# Side-chain requirements of a minibinder against a Cyclobacterium receiver domain

The starting design was a 76-residue minibinder that set its first two helices and neighbouring loops against a largely helical face of its target, a response regulator receiver domain-containing protein from Cyclobacterium.

Target sequence: MEKRIFDLGGKKLLIVDDDPVVRLLLKITLTSWKNTLFEVAADGAAALKRVATTGYDLILMDLQMPVLDGFETARAIRSGQVGISNQNIPIIAISADLSEGAKAKCLHLGIDEFLLKPLDTTTLYGSIQFQLGDRLRPGNLG

Starting design: SYEAEKERLRKDFRRAMEMNPELTAKEAMAMLRKGVFEELADMGPAYFGGLSDEEIDRILDELGEEFEAREAAAAQ

Folding the sequences together gives this model.
């Protein structure tokens, strides 16, 4: 089996999920990656507080959460409610269910990508790296 | 019920161990145990079905033994 190297070059992620096991799974996974920083929030309200005070390069966010769900959280971020500088942070939605209605809401709110649970480490890394754009280098996509 | 919550937690913890196959069983279990008890201290026992620290620790011990045994068998 070929050993993969997962390295985000010092980028900082916010993980938002109300399921403690999913948070732990992601903590274990991301801690094993090189040059990868992350913090966690248990719901959308906690996530908005963190985004308001900390610069994150990307948000991994569950769509179904208590208190403030992922759609409401994305809307608050995109509207500038937690700072204009944070409006365009890439958001990858994570869901156990990707109904057409949920997909349409994600597109409407400017959620950049969505992944189906259960997560696969290689797919997760690829999606994160794609959204980070390798430090926003335009030729990287072309 | 109590038994249903135990089995749910065991299945979920097993998945966390299995998602990271490049870690040794010992490494993965150490990270999982630390993370579980950090969440328990922060959020309280209701978050893990109301199980006591000792019950959660026992589930983790059993799972660690299971994965270490799998690892040892694969090395033979």
């Amino acid at each position: 089996m070929e050993k993969r190297i997962f390295d985000l070059g010092g980028k900082k992620l916010l993980i938002v999920d109300d399921d403690p096991v999913v948070r732990l799974l992601l903590k274990i996974t991301l801690t094993s990656w090189k040059n990868t920083l992350f913090e966690v929030a248990a719901d959308g309200a906690a996530a908005l507080k963190r985004v308001a005070t900390t610069g994150y390069d990307l948000i991994l966010m569950d769509l179904q959460m208590p208190v403030l769900d992922g759609f409401e959280t994305a809307r608050a971020i995109r509207s500038g409610q937690v700072g204009i500088s944070n409006q365009n942070i890439p958001i990858i939605a994570i869901s156990a269910d990707l109904s057409e209605g949920a997909k349409a809401k994600c597109l409407h709110l400017g959620i950049d990508e969505f992944l189906l649970k259960p997560l696969d480490t290689t797919t997760l890394y690829g999606s994160i790296q794609f959204q980070l754009g390798d430090r926003l280098r335009p030729g990287n996509l072309g | 019920s109590y038994e249903a919550e135990k089995e749910r937690l065991r299945k979920d913890f097993r998945r966390a161990m299995e998602m990271n196959p490049e870690l040794t069983a010992k490494e993965a279990m150490a990270m999982l145990r630390k993370g579980v008890f950090e969440e328990l201290a922060d959020m309280g026992p209701a978050y893990f079905g109301g199980l006591s620290d000792e019950e959660i620790d026992r589930i983790l011990d059993e799972l660690g033994e299971e994965f270490e045994a799998r690892e040892a068998a694969a090395a033979q």

On the binder's first helix, Asp12 and Phe13 rested on target Val21, while Ala16 and Met19 met target Leu25. On its second helix, Met31, Leu32 and Val36 covered a patch formed by target Leu24, Ile28 and Thr31, and Glu38 and Glu39 paired with basic target residues. Binder loops reached target Pro20 at one end of the site and Thr29 and Ser32 at the other. All structures came from modelling, and effects on binding were predicted from them, not measured.

## 1. E22D

Binder Glu22, a loop residue that only grazed target Lys3, was shortened to aspartate. The candidate matched the starting design in silico and was not retained. Asp22 made marginal contact with target Glu2, Arg4 and Phe6, suggesting that neither acid contributed much here.

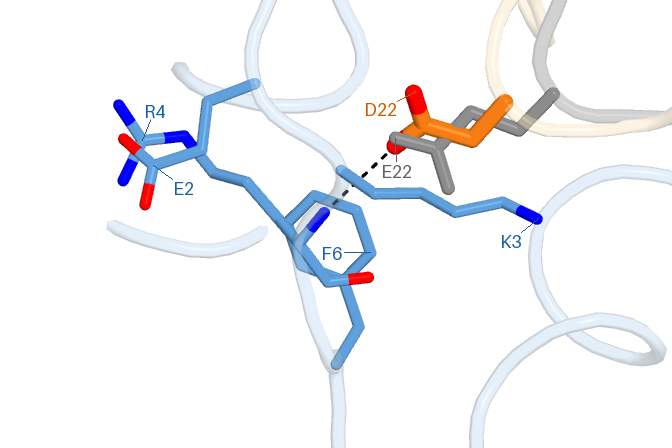
E22D is shown with the old side chain in gray, the new one in orange, and target Glu2, Lys3, Arg4 and Phe6 in blue. These views use one predicted model apiece and draw its polar contacts as dashes; some don't hold up in repeat predictions, and the text doesn't count them.

## 2. R15F and L32F

Phenylalanine replaced both binder Arg15, which brushed target Leu25 and Pro118, and binder Leu32, which lay against target Leu24 and Ile28. This pair underperformed the starting design in silico. The binder could not be placed reliably. A rigid ring may have crowded the space around position 32, but the effects of the edits could not be separated.

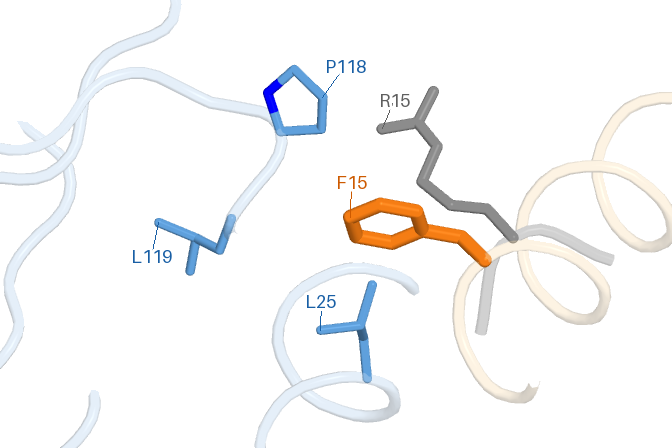
R15F is shown near target Leu25, Pro118 and Leu119, with the variant laid onto the earlier design's pose.

## 3. D12N

In the first helix, binder Asp12, which rested on target Val21, became its neutral counterpart, asparagine. The candidate underperformed the starting design in silico and gave no dependable complex. Removing the charge while keeping a small polar group was apparently no help, although the contacts did not explain the decline.

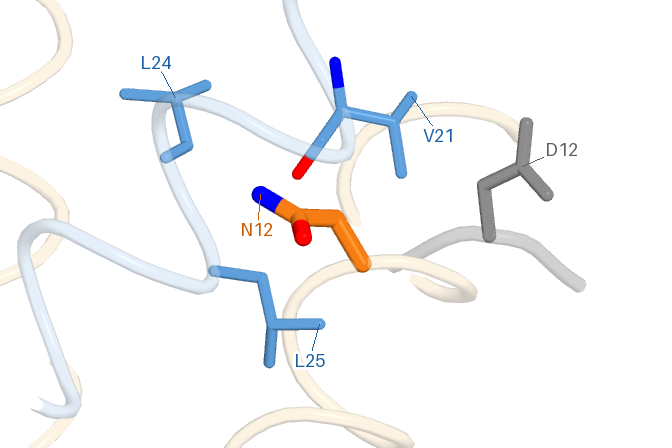
D12N appears with target Val21, Leu24 and Leu25.

## 4. E39L

Binder Glu39, on the second helix, formed salt bridges with target Arg23 and Lys27 and was changed to leucine. In silico, the result underperformed the starting design. Its position on the target was uncertain, plausibly because a hydrocarbon side chain could not pair with those positive charges.

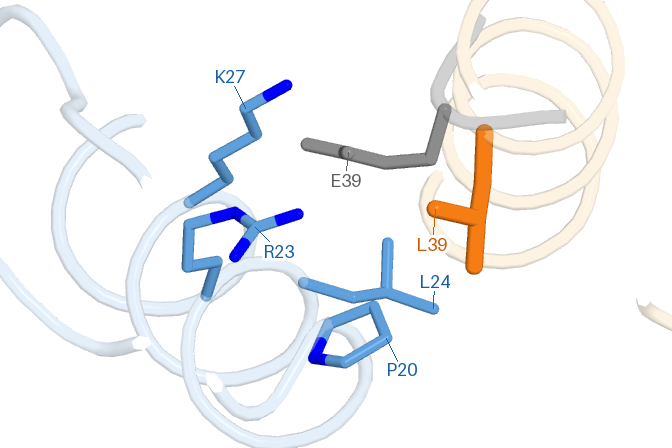
Target Pro20, Arg23, Leu24 and Lys27 are drawn around E39L.

## 5. Y47E

Glutamate replaced binder Tyr47, a loop residue that leaned on target Pro20. The candidate ran about level with the starting design in silico, so the latter was kept. Glu47 scarcely reached Pro20, while binder Met19 gained contact with target Thr29. The ring's contribution was probably small, or else offset by that adjustment.

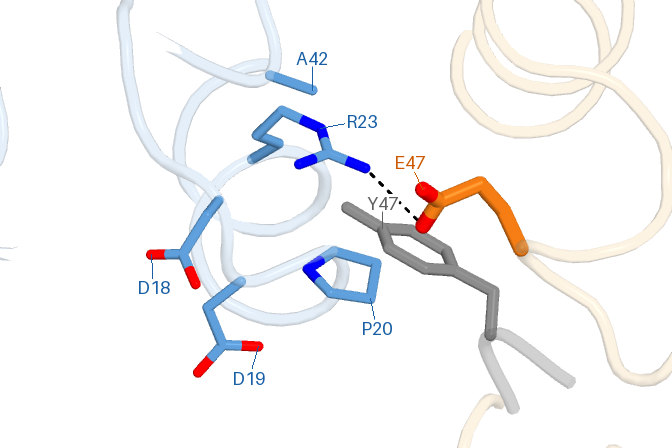
Y47E is shown with target Asp18, Asp19, Pro20, Arg23 and Ala42.

## 6. M19Y

This edit put tyrosine at binder Met19, which nestled among target Leu25, Leu119, Asp120 and Thr121 and made a backbone hydrogen bond to Thr121. It underperformed the starting design in silico. No reliable arrangement emerged, perhaps because a broad, stiff ring could not follow a surface that flexible methionine had fitted.

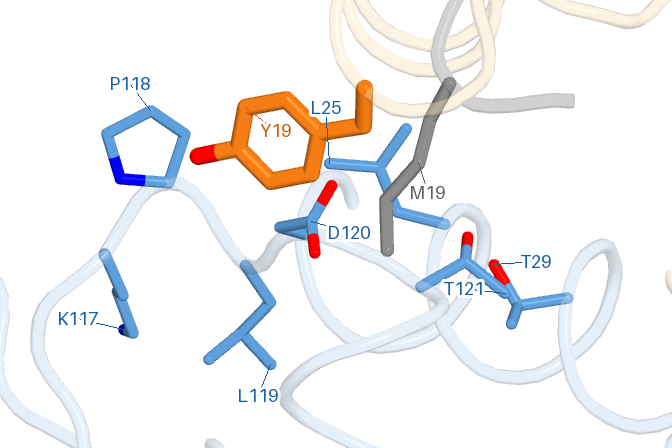
M19Y appears among target Leu25, Thr29, Lys117, Pro118, Leu119, Asp120 and Thr121.

## 7. G35Y

Binder Gly35, in the second helix, had only slight contact with target Leu24 and was replaced by tyrosine. The candidate outperformed the starting design in silico and became the best design so far. Tyr35 lay against target Lys27 and Ile28 and hydrogen-bonded to Thr31. The ring probably filled space that glycine had left empty, with its hydroxyl supplying a polar contact. Replacing glycine may also have steadied the helix.

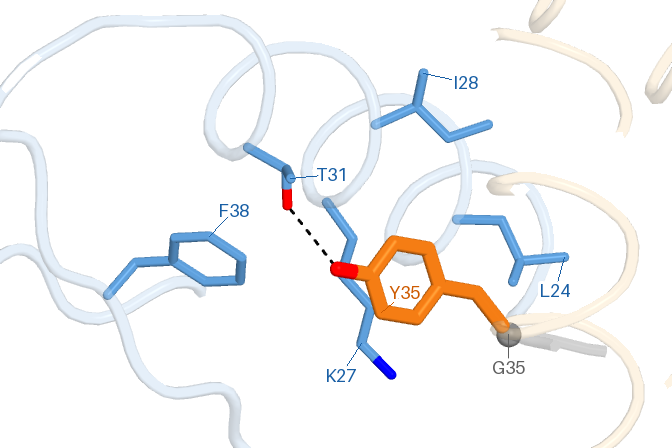
G35Y is shown with target Leu24, Lys27, Ile28, Thr31 and Phe38.

## 8. E22A and E39A

Alanine replaced binder Glu22, which now rested against target Lys3, and binder Glu39, the partner of target Arg23 and Lys27. Compared with the G35Y design, the candidate underperformed in silico. Ala22 hardly reached Lys3, Ala39 had no stable contact, and binder Phe48 lost its contacts with target Pro20 and Leu24. The missing salt bridges were a likely cause, given E39L, although neither alanine was tested alone.

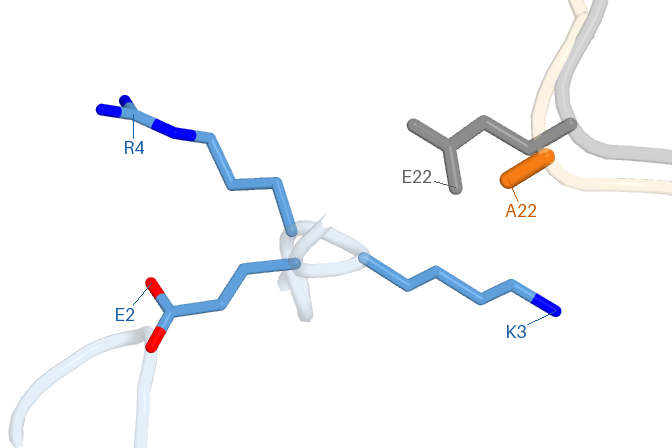
E22A appears beside target Glu2, Lys3 and Arg4.

## 9. L9Y and M19Y

Tyrosines were introduced at binder Leu9, which skimmed target Val21, and binder Met19, which contacted target Leu25, Thr29 and the stretch from Leu119 to Thr121. The candidate underperformed the best design so far by a wide margin in silico, and no trustworthy complex was obtained. This agreed with the earlier result for M19Y alone, but the share due to Tyr9 was unknown.

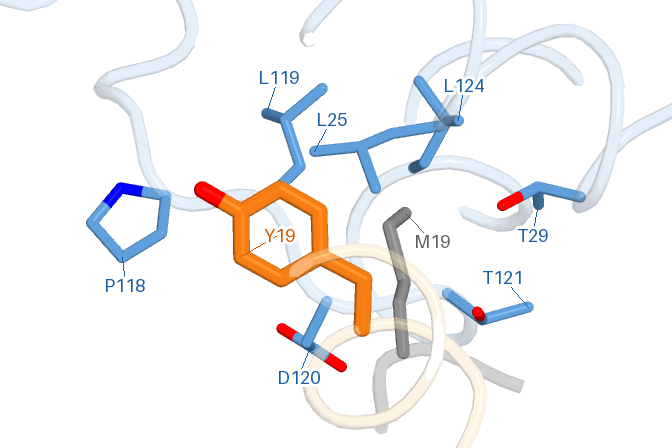
M19Y is drawn with target Leu25, Thr29, Pro118, Leu119, Asp120, Thr121 and Leu124.

## 10. L32R

Binder Leu32, which sat against target Ile28, became arginine. The edit underperformed the G35Y design in silico and left the binder's placement unresolved. Burying a charged group against a nonpolar side chain costs it favourable contacts with water, which may explain the result.

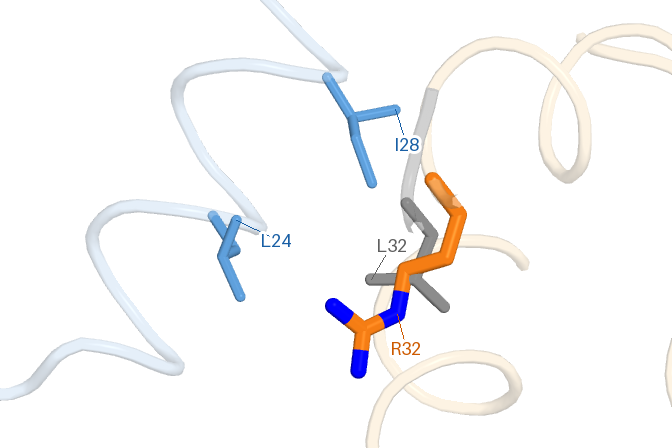
L32R is shown with target Leu24 and Ile28.

## 11. E38L

Leucine replaced binder Glu38, a second-helix residue that by now touched target Lys27 only lightly. In silico, this candidate underperformed the best design so far. Leu38 found no consistent partner. Binder Met19 lost target Leu25 and changed its hydrogen bond with Thr121 to one between backbones, binder Met31 lost target Thr31, and binder Arg15 gained target Leu25. Glutamate may have helped position the helix through attraction to Lys27, even without close contact.

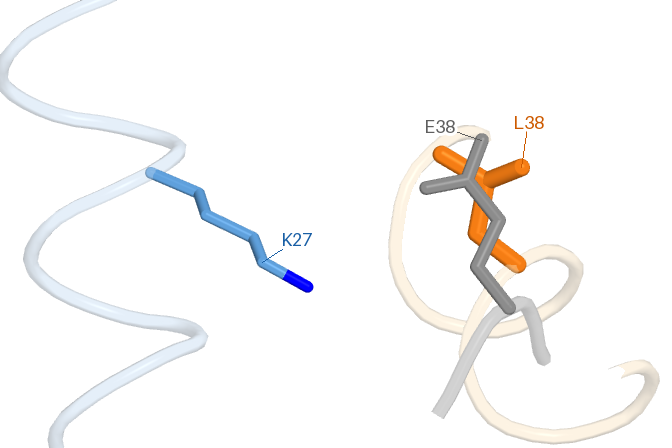
E38L appears with target Lys27.

## 12. E39Q

Binder Glu39, still salt-bridged to target Arg23 and Lys27, was changed to glutamine, which has a similar shape but no charge. The candidate greatly underperformed the G35Y design in silico and could not be positioned with confidence. Together with the leucine and alanine variants, this pointed to negative charge as the important property at position 39.

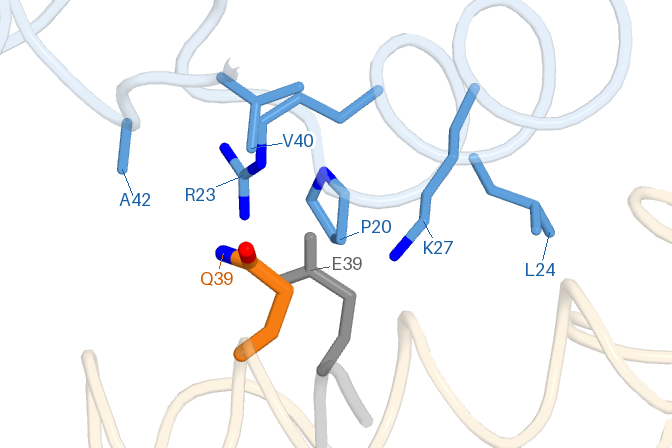
E39Q is shown with target Pro20, Arg23, Leu24, Lys27, Val40 and Ala42.

## 13. E22H and M31L

Histidine replaced binder Glu22, which lay against target Lys3, and leucine replaced binder Met31, which covered target Ile28 and Thr31. Together they outperformed the G35Y design in silico, and both were carried forward with it. His22 contacted target Phe6 and Ser32 and hydrogen-bonded to the serine, while Leu31 kept the partners of methionine. The gain could have come from the new loop contacts, from a less flexible side chain at position 31, or from both.

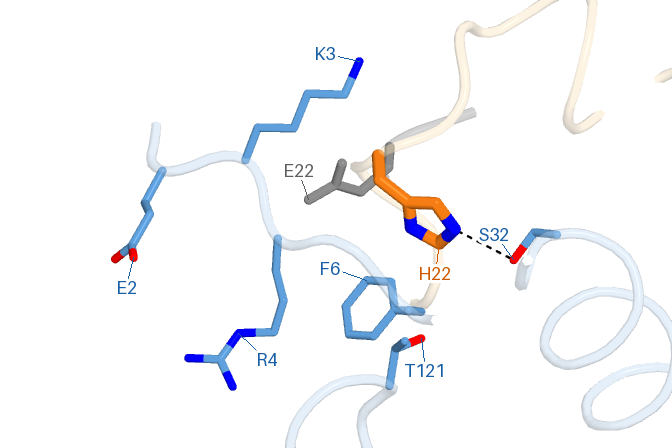
E22H is drawn with target Glu2, Lys3, Arg4, Phe6, Ser32 and Thr121.

## 14. L31R and Y47R

Arginine was placed at binder Leu31, which adjoined target Ile28 and Thr31, and at binder Tyr47, which rested on target Pro20. The pair heavily underperformed the best design so far in silico, yielding no reliable placement. Since position 47 had tolerated glutamate, a charge within the nonpolar contact at position 31 seemed the likelier cause, but this was not isolated.

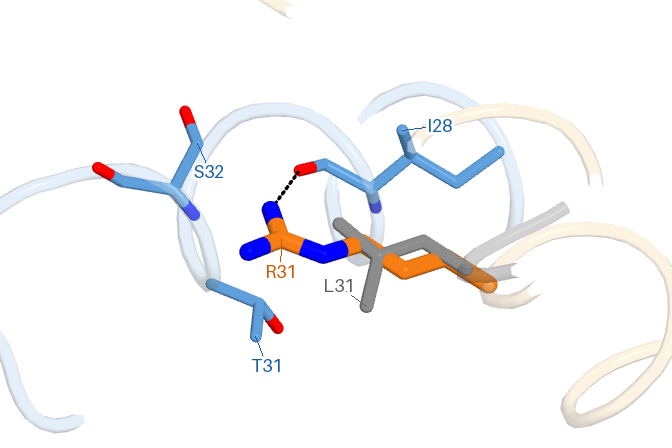
L31R appears with target Ile28, Thr31 and Ser32.

## 15. L32A and Y35E

Binder Leu32, against target Leu24 and Ile28, became alanine. Binder Tyr35, which spanned target Leu24, Lys27, Ile28 and Thr31, became glutamate. The combination underperformed the best design so far in silico.

Glu35 kept contact with target Lys27 and Ile28, preserved the hydrogen bond to Thr31 and added a salt bridge to Lys27, but Ala32 only grazed Ile28. Binder Leu31 gained target Ser32, while binder Met19 lost target Leu25 and rearranged its bond to Thr121. The new charge pair apparently did not repay the nonpolar surface removed by the edits together.

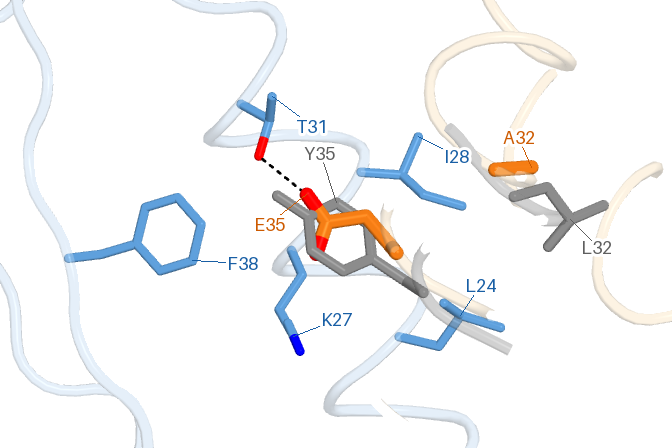
Y35E and L32A are shown with target Leu24, Lys27, Ile28, Thr31 and Phe38.

## 16. A16R

Binder Ala16, whose methyl group sat against target Leu25, was enlarged to arginine. The candidate underperformed the best design so far in silico, and the gap was large. No credible complex was modelled. A long, charged side chain probably found neither room nor a suitable partner where the first helix approached this nonpolar surface.

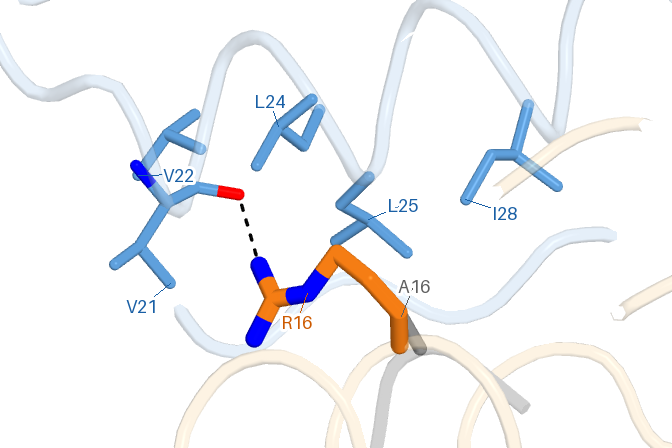
Target Val21, Val22, Leu24, Leu25 and Ile28 are drawn around A16R.

## 17. Y35D

Aspartate replaced binder Tyr35, which lay across target Leu24, Lys27, Ile28 and Thr31 and hydrogen-bonded to the threonine. Against the best design so far, it underperformed in silico. Asp35 touched Leu24 and formed a salt bridge with Lys27 but no longer reached Ile28 or Thr31. Among other shifts, binder Glu39 lost its bridge to target Arg23 and binder Val36 lost target Leu24. As with glutamate, an acid seemed a poor substitute for the ring's broad coverage.

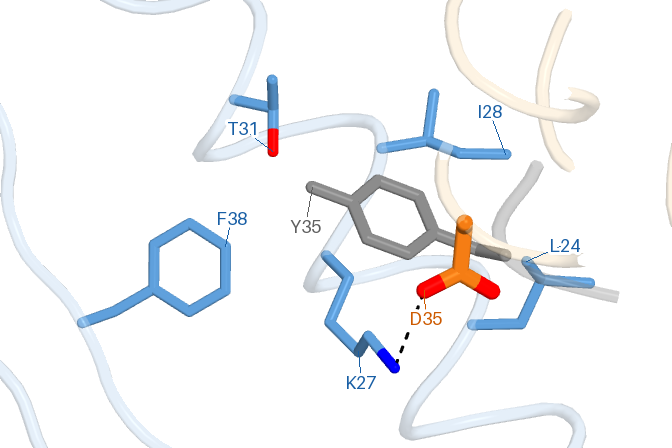
Y35D appears with target Leu24, Lys27, Ile28, Thr31 and Phe38.

## 18. F48V

Binder Phe48, a loop residue resting on target Pro20, was reduced to valine. The candidate was comparable in silico to the best design so far and was not adopted. Val48 made no lasting target contact, but binder Met43 now met Pro20 and may have compensated for the ring.

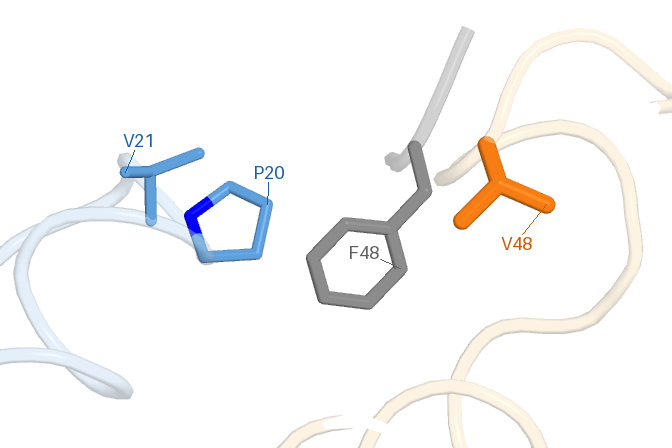
F48V is shown with target Pro20 and Val21.

## 19. D12I

Isoleucine replaced binder Asp12, which still lay against target Val21. This candidate far outperformed the best design so far in silico and took its place. Ile12 kept Val21 as its partner. Elsewhere, binder Asn20 gained a hydrogen bond to target Ser32 and binder Glu38 a salt bridge to target Lys27, while binder Met19 lost target Leu119 and Asp120 and binder His22 lost target Phe6. Because neutral asparagine had underperformed, the benefit probably came from matching valine with a nonpolar side chain and not merely from removing a charge.

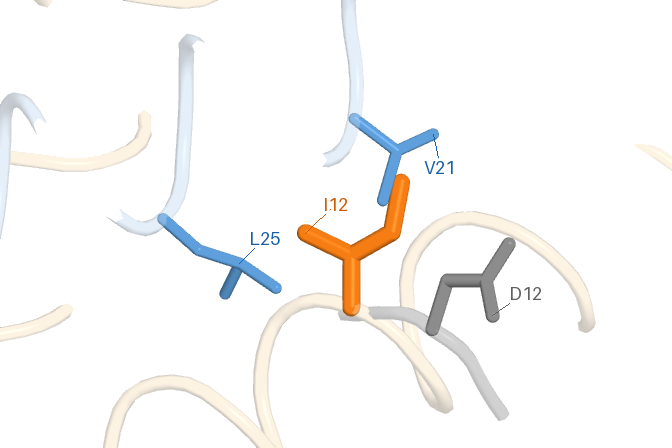
D12I appears with target Val21 and Leu25.

## The best design and what the target favoured

The best design overall carried D12I, E22H, M31L and G35Y, and it outperformed the starting design by a large margin in silico, with a confidently predicted interface.

Final design: SYEAEKERLRKIFRRAMEMNPHLTAKEAMALLRKYVFEELADMGPAYFGGLSDEEIDRILDELGEEFEAREAAAAQ

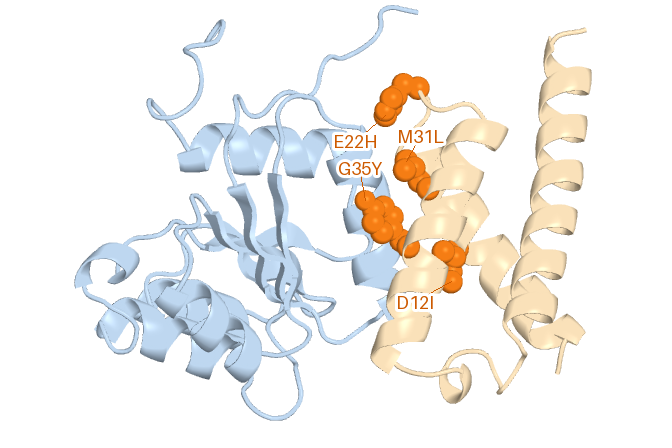
The whole final complex is shown with the target in pale blue, the binder in pale orange, and side chains that differ from the start as orange spheres.

The predictions favoured a nonpolar binder face over target Val21, Leu24, Leu25 and Ile28. On the binder's first helix, this meant isoleucine at position 12, a small residue at 16 and flexible methionine at 19. On the second, it meant leucines at 31 and 32, and a tyrosine at 35 that covered target Lys27 and Ile28 while hydrogen-bonding to Thr31.

Around this core, the predictions favoured binder Glu39 opposite target Arg23 and Lys27, supported by binder Glu38. Binder Asn20 and His22 supplied hydrogen bonds to target Ser32, although the value of His22 was never separated from that of Leu31. Binder positions 47 and 48 each tolerated the loss of their ring.

The changes to avoid, on these predictions, were removing the binder's acids at 38 or especially 39, placing arginine at 16, 32 or probably 31, putting tyrosine at 19, leaving a small polar residue at 12, and trading the ring at 35 for an acid, even one that gained a salt bridge.